The nanobody in this thread covers a patch of a DUF4286 family protein from an Acidobacteriota bacterium (possibly one domain of it). One side of the patch is helical, running from Pro58 to Val77. It offers acidic Asp62, basic Arg63 and Arg73, and a greasy strip at Leu65, Ala66 and Ala69. The other side is strand, chiefly Gln85 to Arg88, with Val10 nearby.

The structures and the binding outcomes here all come from computation; nothing was measured.

Target sequence: MAQIYEVTAVVAEERTAEWETYMADEHIPDVLATGYFAAAFFAKEGNTYTIAYHVDTPEDIDRYLAEHATRLRADVVQRFGDSVQTSRRVLEIVKLSPGK

Starting nanobody: QVQLVESGGGSVQPGGSLRLSCVVSGYTYNIYIIGWFRQVPGKGLEWVSGINWNTGGTYYADSVKGRFTISQDNAKNTVYLQMNSLKPEDTAMYYCAALGLNTIPGPDYDYWGKGTQVTVSS

Numbers run straight along each chain, not by an antibody scheme. In the starting model, the binder's Tyr32 (CDR1), Asn52 and Tyr59 (both CDR2) gathered around the target's Asp62, while CDR3, from Leu99 to Asp108, spanned the helix and the strand. Each variant below was built on the template, meaning the best design so far.

## Asp108Ser/Asp110Asn

Both edits fell late in CDR3 and removed a negative charge. Asp108 had formed salt bridges with the target's Arg73 and Arg88 and a hydrogen bond to Thr86, and Asp110 had rested against Thr70. Asp108Ser/Asp110Asn was likely a setback, so the template stayed. Ser108 had no lasting contact in the model, while Asn110 kept Thr70. Losing the charge opposite two arginines may have contributed, though the pair can't be separated.

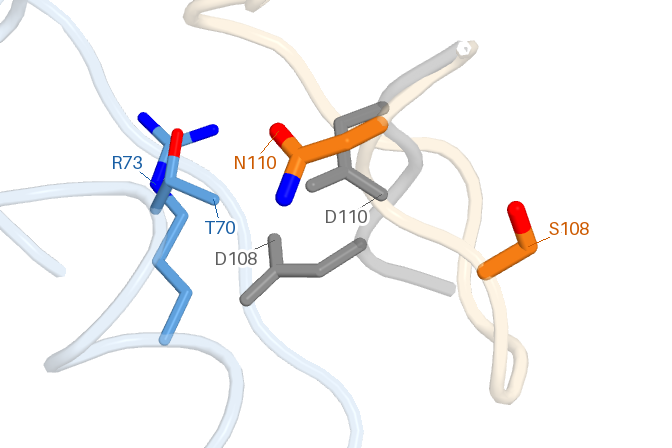
Close-up of Asp108Ser/Asp110Asn near target residues Thr70 and Arg73, with the old side chains gray, the new ones orange, the target's residues blue, and the old binder laid onto the new pose. In every panel, a dashed line is a polar contact in that particular model; only those that persist from model to model count as bonds in the text.

## Tyr32Arg/Asp108Asn

In CDR1, Tyr32 had hydrogen-bonded to the target's Asp62 and sat against Leu65. Asp108 had its two arginine salt bridges and the Thr86 bond. The Tyr32Arg/Asp108Asn variant's affinity probably stayed level with the template, which was kept. Arg32 gained a salt bridge with Asp62 and a contact with Ile61, while Asn108 held nothing steadily. The new charge pair may have offset the ones lost at 108.

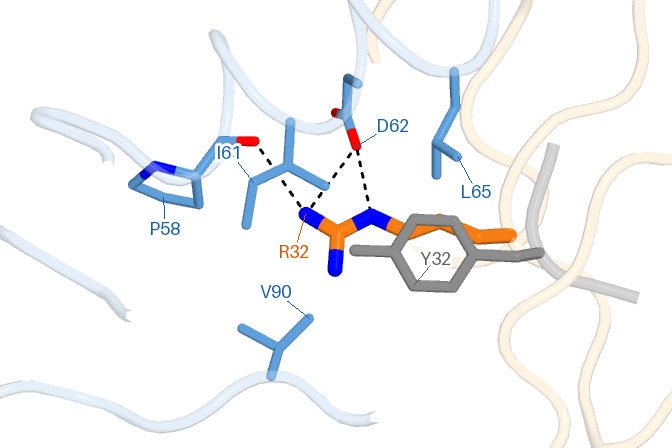
Close-up of Tyr32Arg, with target residues Pro58, Ile61, Asp62, Leu65 and Val90.

## Leu99Ala/Asp108Tyr

Leu99, in CDR3, had lain against the target's Leu65, Ala69 and Arg73. Asp108 again started with its bonds to Arg73, Arg88 and Thr86. On the matter of Leu99Ala/Asp108Tyr, predicted binding suffered badly, and the template carried on unchanged. The model gave no trustworthy placement, so there are no new contacts to read. Alanine offers much less greasy surface than leucine, and tyrosine has no negative charge for the arginines; either could have hurt.

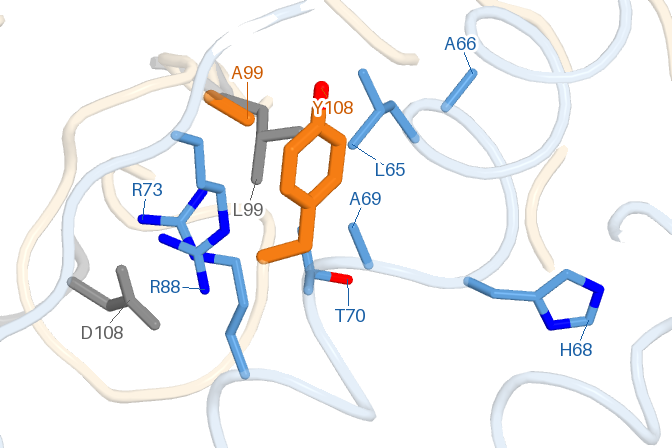
Close-up of Leu99Ala/Asp108Tyr laid onto the earlier design's pose, with target residues including Leu65, Ala69, Arg73 and Arg88.

## Tyr59Asn/Asn102Thr

Tyr59, in CDR2, had touched the target's Glu59, Asp62 and Arg63 and hydrogen-bonded to Asp62. Asn102, in CDR3, had bonded through its side chain to the backbone of Thr86, and its own backbone had paired with Arg88. Tyr59Asn/Asn102Thr was likely a large setback, and neither edit was kept. The pose was too uncertain to interpret. Asparagine is smaller than tyrosine and lacks its ring, so lost coverage around Asp62 is one plausible reason.

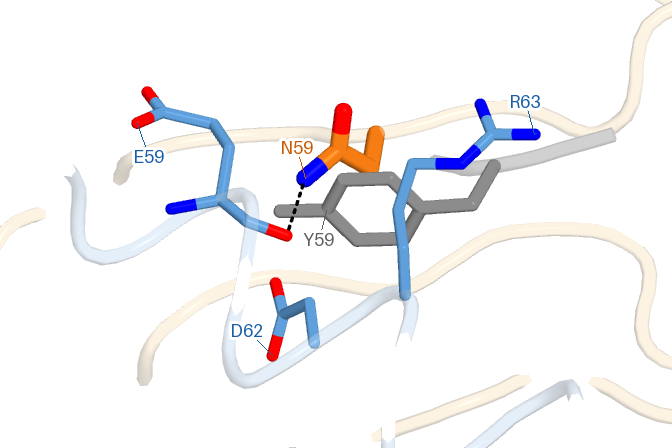
Close-up of Tyr59Asn, with target residues Glu59, Asp62 and Arg63.

## Gly100Asp/Asn102Asp

Gly100, in CDR3, had made a backbone hydrogen bond to the target's Arg73. Asn102 had the Thr86 and Arg88 bonds just described. The Gly100Asp/Asn102Asp variant's affinity probably sank far below the template, which stayed in place. Asp100 held no steady contact and Asp102 only grazed Arg88, while neighboring Leu99 and Pro105 lost part of their packing. Negative charge near arginines sounds helpful, but here it probably didn't repay the lost hydrogen bonds.

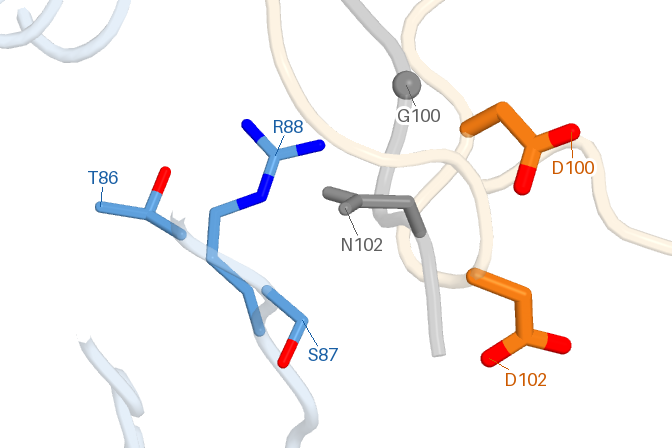
Close-up of Gly100Asp/Asn102Asp, with target residues Thr86, Ser87 and Arg88.

## Leu101Val/Asp108Glu

Leu101, in CDR3, had bridged the target's Leu65 and Arg88. Asp108 had its usual bonds to Arg73, Arg88 and Thr86. On the matter of Leu101Val/Asp108Glu, predicted binding suffered badly, so the template was unchanged. Val101 kept Arg88 but lost Leu65, as might be expected of a shorter side chain. Glu108 kept Thr86 and the Arg88 salt bridge but not the one with Arg73. Which edit cost more is unclear.

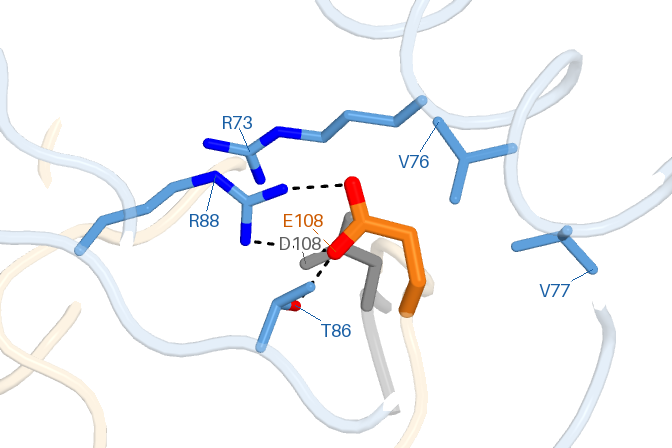
Close-up of Asp108Glu, with target residues Arg73, Val76, Val77, Thr86 and Arg88.

## Tyr32Trp/Tyr109Phe

Tyr32 had its hydrogen bond to the target's Asp62 and its packing on Leu65. Tyr109, in CDR3, had no lasting contact. Tyr32Trp/Tyr109Phe was likely a large setback, and the template stood. With no dependable pose, the contacts can't say why. Both replacements remained aromatic, so loss of aromatic character isn't the answer.

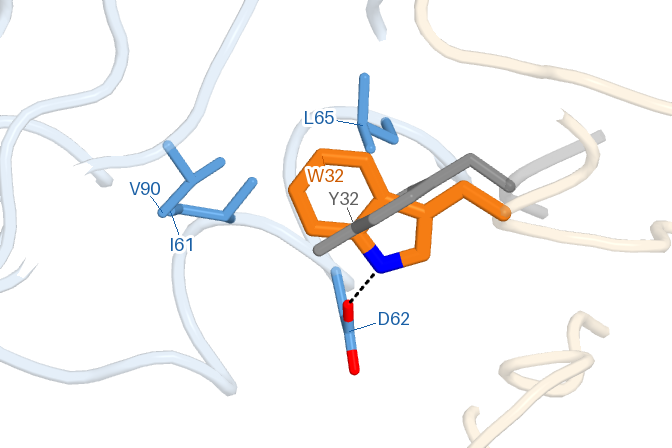
Close-up of Tyr32Trp, with target residues Ile61, Asp62, Leu65 and Val90.

## Leu99Pro/Tyr109Phe

Leu99 had covered the target's Leu65, Ala69 and Arg73, and Tyr109 had again touched nothing steadily. The Leu99Pro/Tyr109Phe variant's affinity probably sank far below the template, and both edits were dropped. The model couldn't settle the interface. Proline is rigid and may have disturbed the loop, but Phe109 was present too.

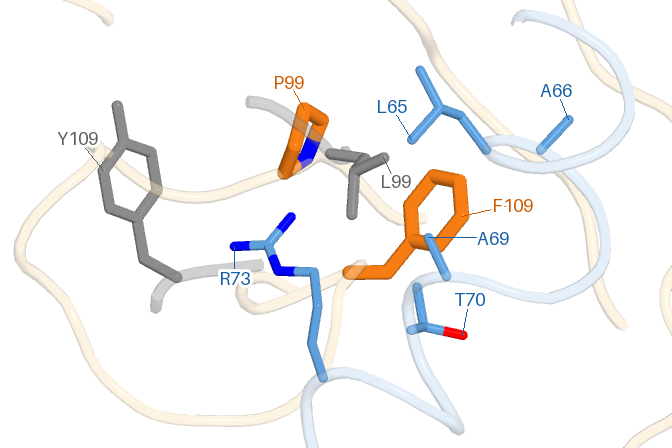
Close-up of Leu99Pro/Tyr109Phe laid onto the earlier design's pose, with target residues Leu65, Ala66, Ala69, Thr70 and Arg73.

## Gly50Ala/Tyr59Trp

Gly50, in CDR2, had just brushed the target's Ala66. Tyr59 had touched Glu59, Asp62 and Arg63, with a hydrogen bond to Asp62. On the matter of Gly50Ala/Tyr59Trp, predicted binding suffered badly, leaving the template as it was. No reliable pose came out. Both new side chains are larger, so crowding is possible, but that remains a guess.

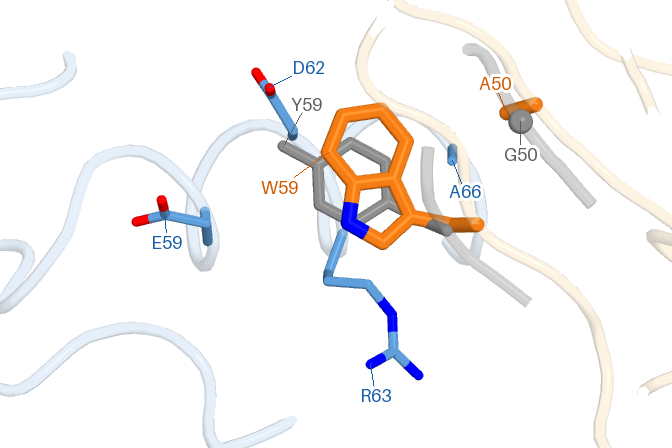
Close-up of Gly50Ala/Tyr59Trp, with target residues Glu59, Asp62, Arg63 and Ala66.

## Gly100Asp/Asp108Gly

Gly100 had its backbone bond to the target's Arg73, and Asp108 had its salt bridges to Arg73 and Arg88 plus the Thr86 bond. Gly100Asp/Asp108Gly was likely a large setback, and the template was retained. The binder shifted on the target. Asp100 made no steady contact, Gly108 bonded to Arg73 through its backbone only, and Asn102 lost its bonds to Thr86 and Arg88. Glycine has no side chain to replace the aspartate's charge, which probably mattered.

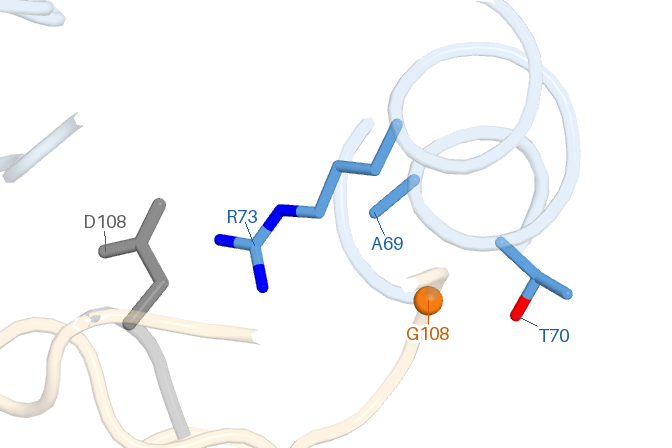
Close-up of Asp108Gly, with target residues Ala69, Thr70 and Arg73 and the old binder laid onto the new pose.

## Leu99Ile/Gly106Pro

Leu99 had lain on the target's Leu65, Ala69 and Arg73. Gly106, also in CDR3, had paired backbone to backbone with Thr86. The Leu99Ile/Gly106Pro variant's affinity probably stayed level with the template, so nothing was carried forward. Ile99 made only light contacts, and Pro106, whose backbone has no N-H, lost the Thr86 pairing. Leu101 gained Val90. Why these losses cost so little isn't clear from the contacts.

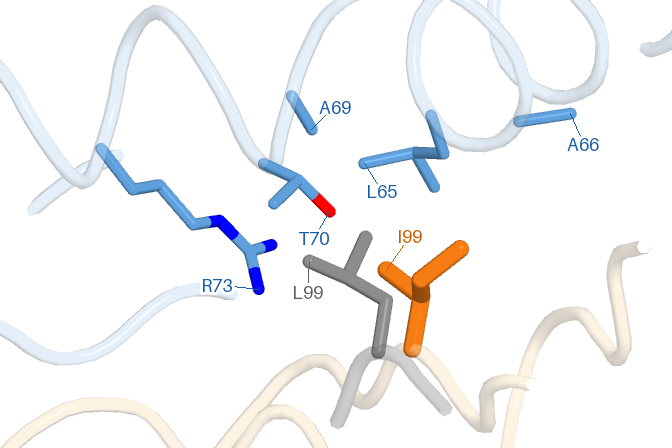
Close-up of Leu99Ile, with target residues Leu65, Ala66, Ala69, Thr70 and Arg73.

## Tyr32Trp/Tyr109Gln

Tyr32 had held the target's Asp62 and Leu65, while Tyr109 had no lasting contact. On the matter of Tyr32Trp/Tyr109Gln, predicted binding was unaffected, and the template remained. Trp32 kept both partners and added Val90; Gln109 stayed free of steady contact. The tryptophan could evidently do the tyrosine's job in this model. Since Trp32 with Phe109 had fared far worse, Phe109 looks like the poorer partner for it.

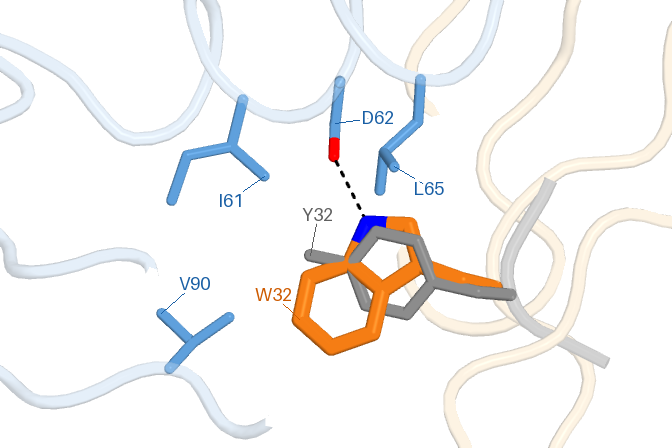
Close-up of Tyr32Trp, here paired with Tyr109Gln, with target residues Ile61, Asp62, Leu65 and Val90.

## Leu101Pro/Thr103Arg

Leu101 had rested on the target's Leu65 and Arg88, and Thr103, in CDR3, had skimmed Ser87 and Arg88. Leu101Pro/Thr103Arg was likely a large setback, and the template didn't change. The pose was unreliable. Arg103 would have brought positive charge toward the target's own Arg88, and proline could have strained the loop, so either edit may be to blame.

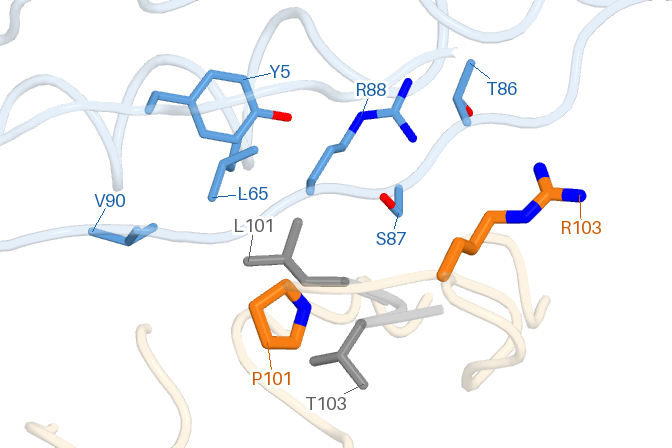
Close-up of Leu101Pro/Thr103Arg, with target residues including Leu65, Thr86, Ser87 and Arg88.

## Tyr32Arg/Gly100Leu

Tyr32 had its hydrogen bond to the target's Asp62 and its contact with Leu65, and Gly100 had its backbone bond to Arg73. The Tyr32Arg/Gly100Leu variant's affinity probably rose above the template's, so both edits were carried forward. Arg32 formed a salt bridge with Asp62 and stayed on Leu65. Leu100 kept the backbone bond, and neighboring Leu99 reached Thr70. Opposite charges at 32 and 62 offer a likely reason, but the contacts don't show what the leucine side chain added.

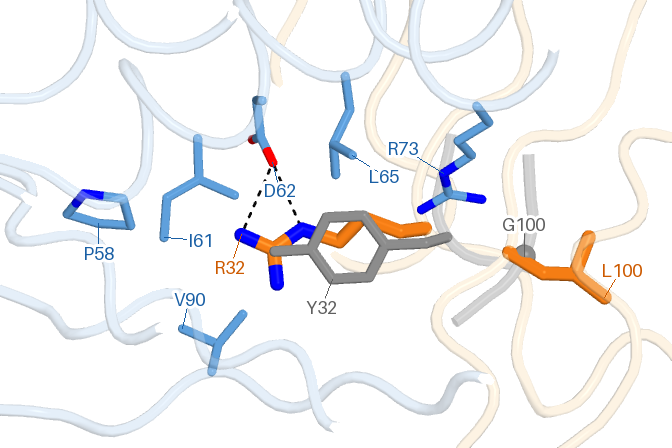
Close-up of Tyr32Arg/Gly100Leu, with target residues including Asp62, Leu65 and Arg73.

## Ile104Val/Asp108Ser

On the new template, Ile104 in CDR3 only skimmed the target's Thr86 and Ser87, and Asp108 held its salt bridges with Arg73 and Arg88. On the matter of Ile104Val/Asp108Ser, predicted binding was unaffected, and the template stayed. Val104 behaved like the isoleucine. Ser108 kept a hydrogen bond to Arg88, and Asn102 regained its bond to the backbone of Thr86, which may have made up for the missing charge.

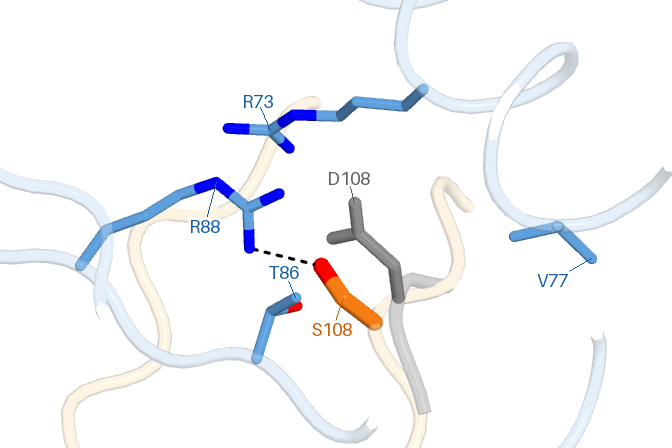
Close-up of Asp108Ser, with target residues Arg73, Val77, Thr86 and Arg88.

## Arg32Ile/Asn102Ile

Arg32 had its salt bridge with the target's Asp62 and its contact with Leu65. Asn102 had its backbone pairing with Arg88. Arg32Ile/Asn102Ile was likely a setback, and the template kept its arginine and asparagine. Ile32 still sat on Leu65 but, being uncharged, could not pair with Asp62, a probable part of the loss. Ile102 kept the backbone pairing, so its share is harder to judge.

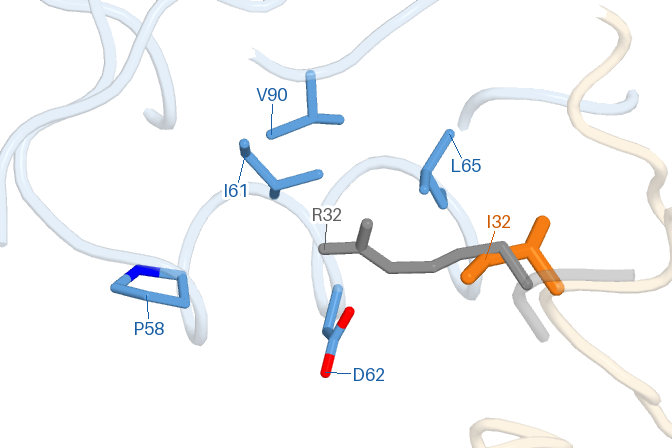
Close-up of Arg32Ile, with target residues Pro58, Ile61, Asp62, Leu65 and Val90.

## Pro105Asn/Asp108Glu

Pro105, in CDR3, had covered the target's Val10, Gln85 and Ser87, and Asp108 had its pair of arginine salt bridges. The Pro105Asn/Asp108Glu variant's affinity probably sank far below the template, which went on unaltered. Asn105 barely met Gln85 and Thr86, and Glu108 lost all steady contact. Swapping a nonpolar side chain for a polar one probably suited Val10 poorly, though the lost salt bridges are just as plausible a cause.

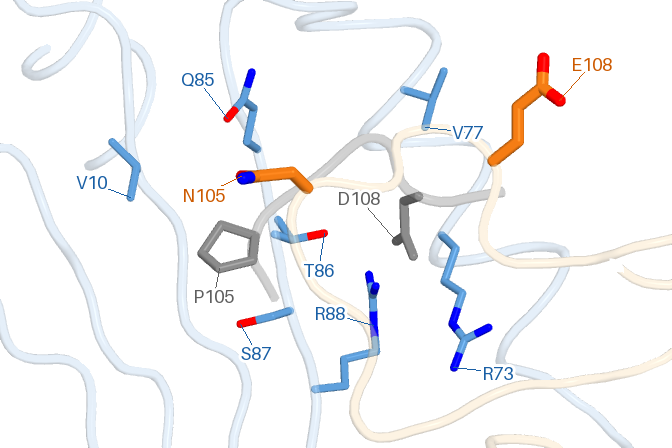
Close-up of Pro105Asn/Asp108Glu, with target residues including Val10, Arg73, Gln85 and Arg88.

## Leu99Val/Gly106Thr

In the template, Leu99 lay against the target's Ala69 and Thr70, and Gly106 paired through its backbone with Thr86. On the matter of Leu99Val/Gly106Thr, predicted binding improved, and both edits joined the template. Val99 moved its contact to Leu65, a greasy match. Thr106 kept the backbone pairing, and Pro107 gained Asp82 and Gln85. Asp110 gave up a salt bridge with Arg73, evidently an affordable loss. The credit can't be divided between the two edits.

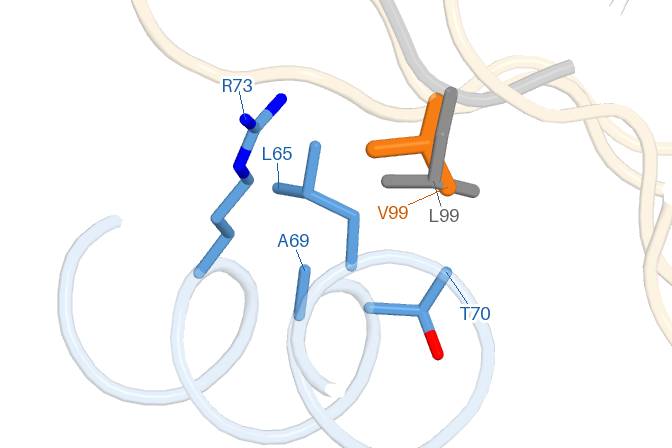
Close-up of Leu99Val, with target residues Leu65, Ala69, Thr70 and Arg73.

## Asn52Ser/Tyr109Phe

Asn52, in CDR2, had hydrogen-bonded to the target's Asp62 and packed against it. Tyr109 now sat on Val77 and hydrogen-bonded to Asp82. Asn52Ser/Tyr109Phe was likely a setback, and the template stood. Ser52 kept its hydrogen bond but lost the packing, and Tyr59 lost its own bond to Asp62. Phe109, with no hydroxyl, lost Asp82 and only grazed Val77. Both edits removed something useful.

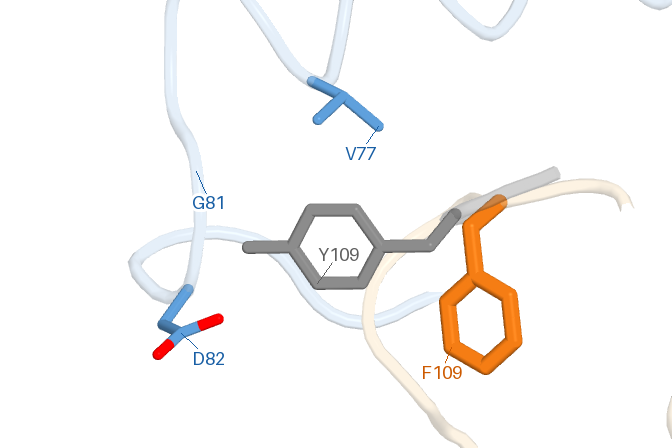
Close-up of Tyr109Phe, with target residues Val77, Gly81 and Asp82.

## The best design

The best design overall was the Leu99Val/Gly106Thr variant, which also carries Tyr32Arg and Gly100Leu. Its affinity is predicted to be far better than the starting nanobody's, with a confident modelled interface.

Final nanobody: QVQLVESGGGSVQPGGSLRLSCVVSGYTYNIRIIGWFRQVPGKGLEWVSGINWNTGGTYYADSVKGRFTISQDNAKNTVYLQMNSLKPEDTAMYYCAAVLLNTIPTPDYDYWGKGTQVTVSS

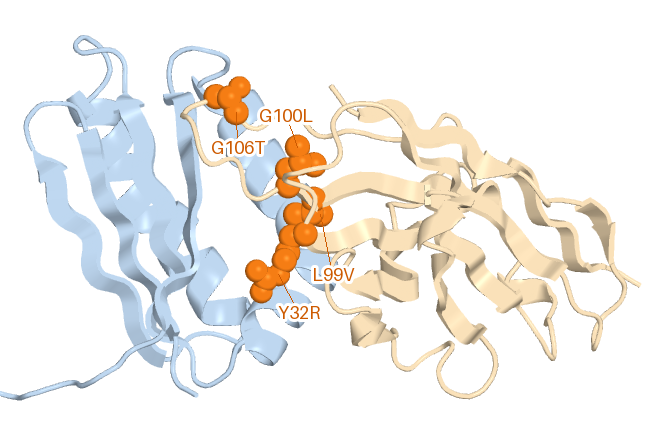
The whole final complex, with the target pale blue, the binder pale orange, and the side chains that differ from the start shown as orange spheres.

## What this target wants from a binder

The predictions favor a positive or hydrogen-bonding side chain at binder position 32, facing the target's Asp62. Arginine was part of one gain and one level result; tryptophan held level once but fell far behind beside Phe109. Asn52 and Tyr59 support the same spot, and every pair that changed either one lost ground.

In CDR3, position 99 wants a modest greasy side chain near Leu65. Valine was in the best design and isoleucine held level, while the pairs with alanine or proline did far worse. Leucine at 100 came with a gain, whereas aspartate there was twice in a heavy loss. Leu101, Asn102 and Pro105 are best left alone, since every pair that altered them was predicted to be worse, though none was tested singly. Position 106 accepted threonine, with its backbone pairing to Thr86 intact.

Asp108 suits the target's Arg73 and Arg88 but isn't strictly required: asparagine and serine each held level in one pair, though serine lost in another. Glutamate, tyrosine and glycine all appeared in large losses, so a longer acid is no safe substitute. At 109, tyrosine is favored for Val77 and Asp82, and phenylalanine is best avoided, having been in a losing pair each time.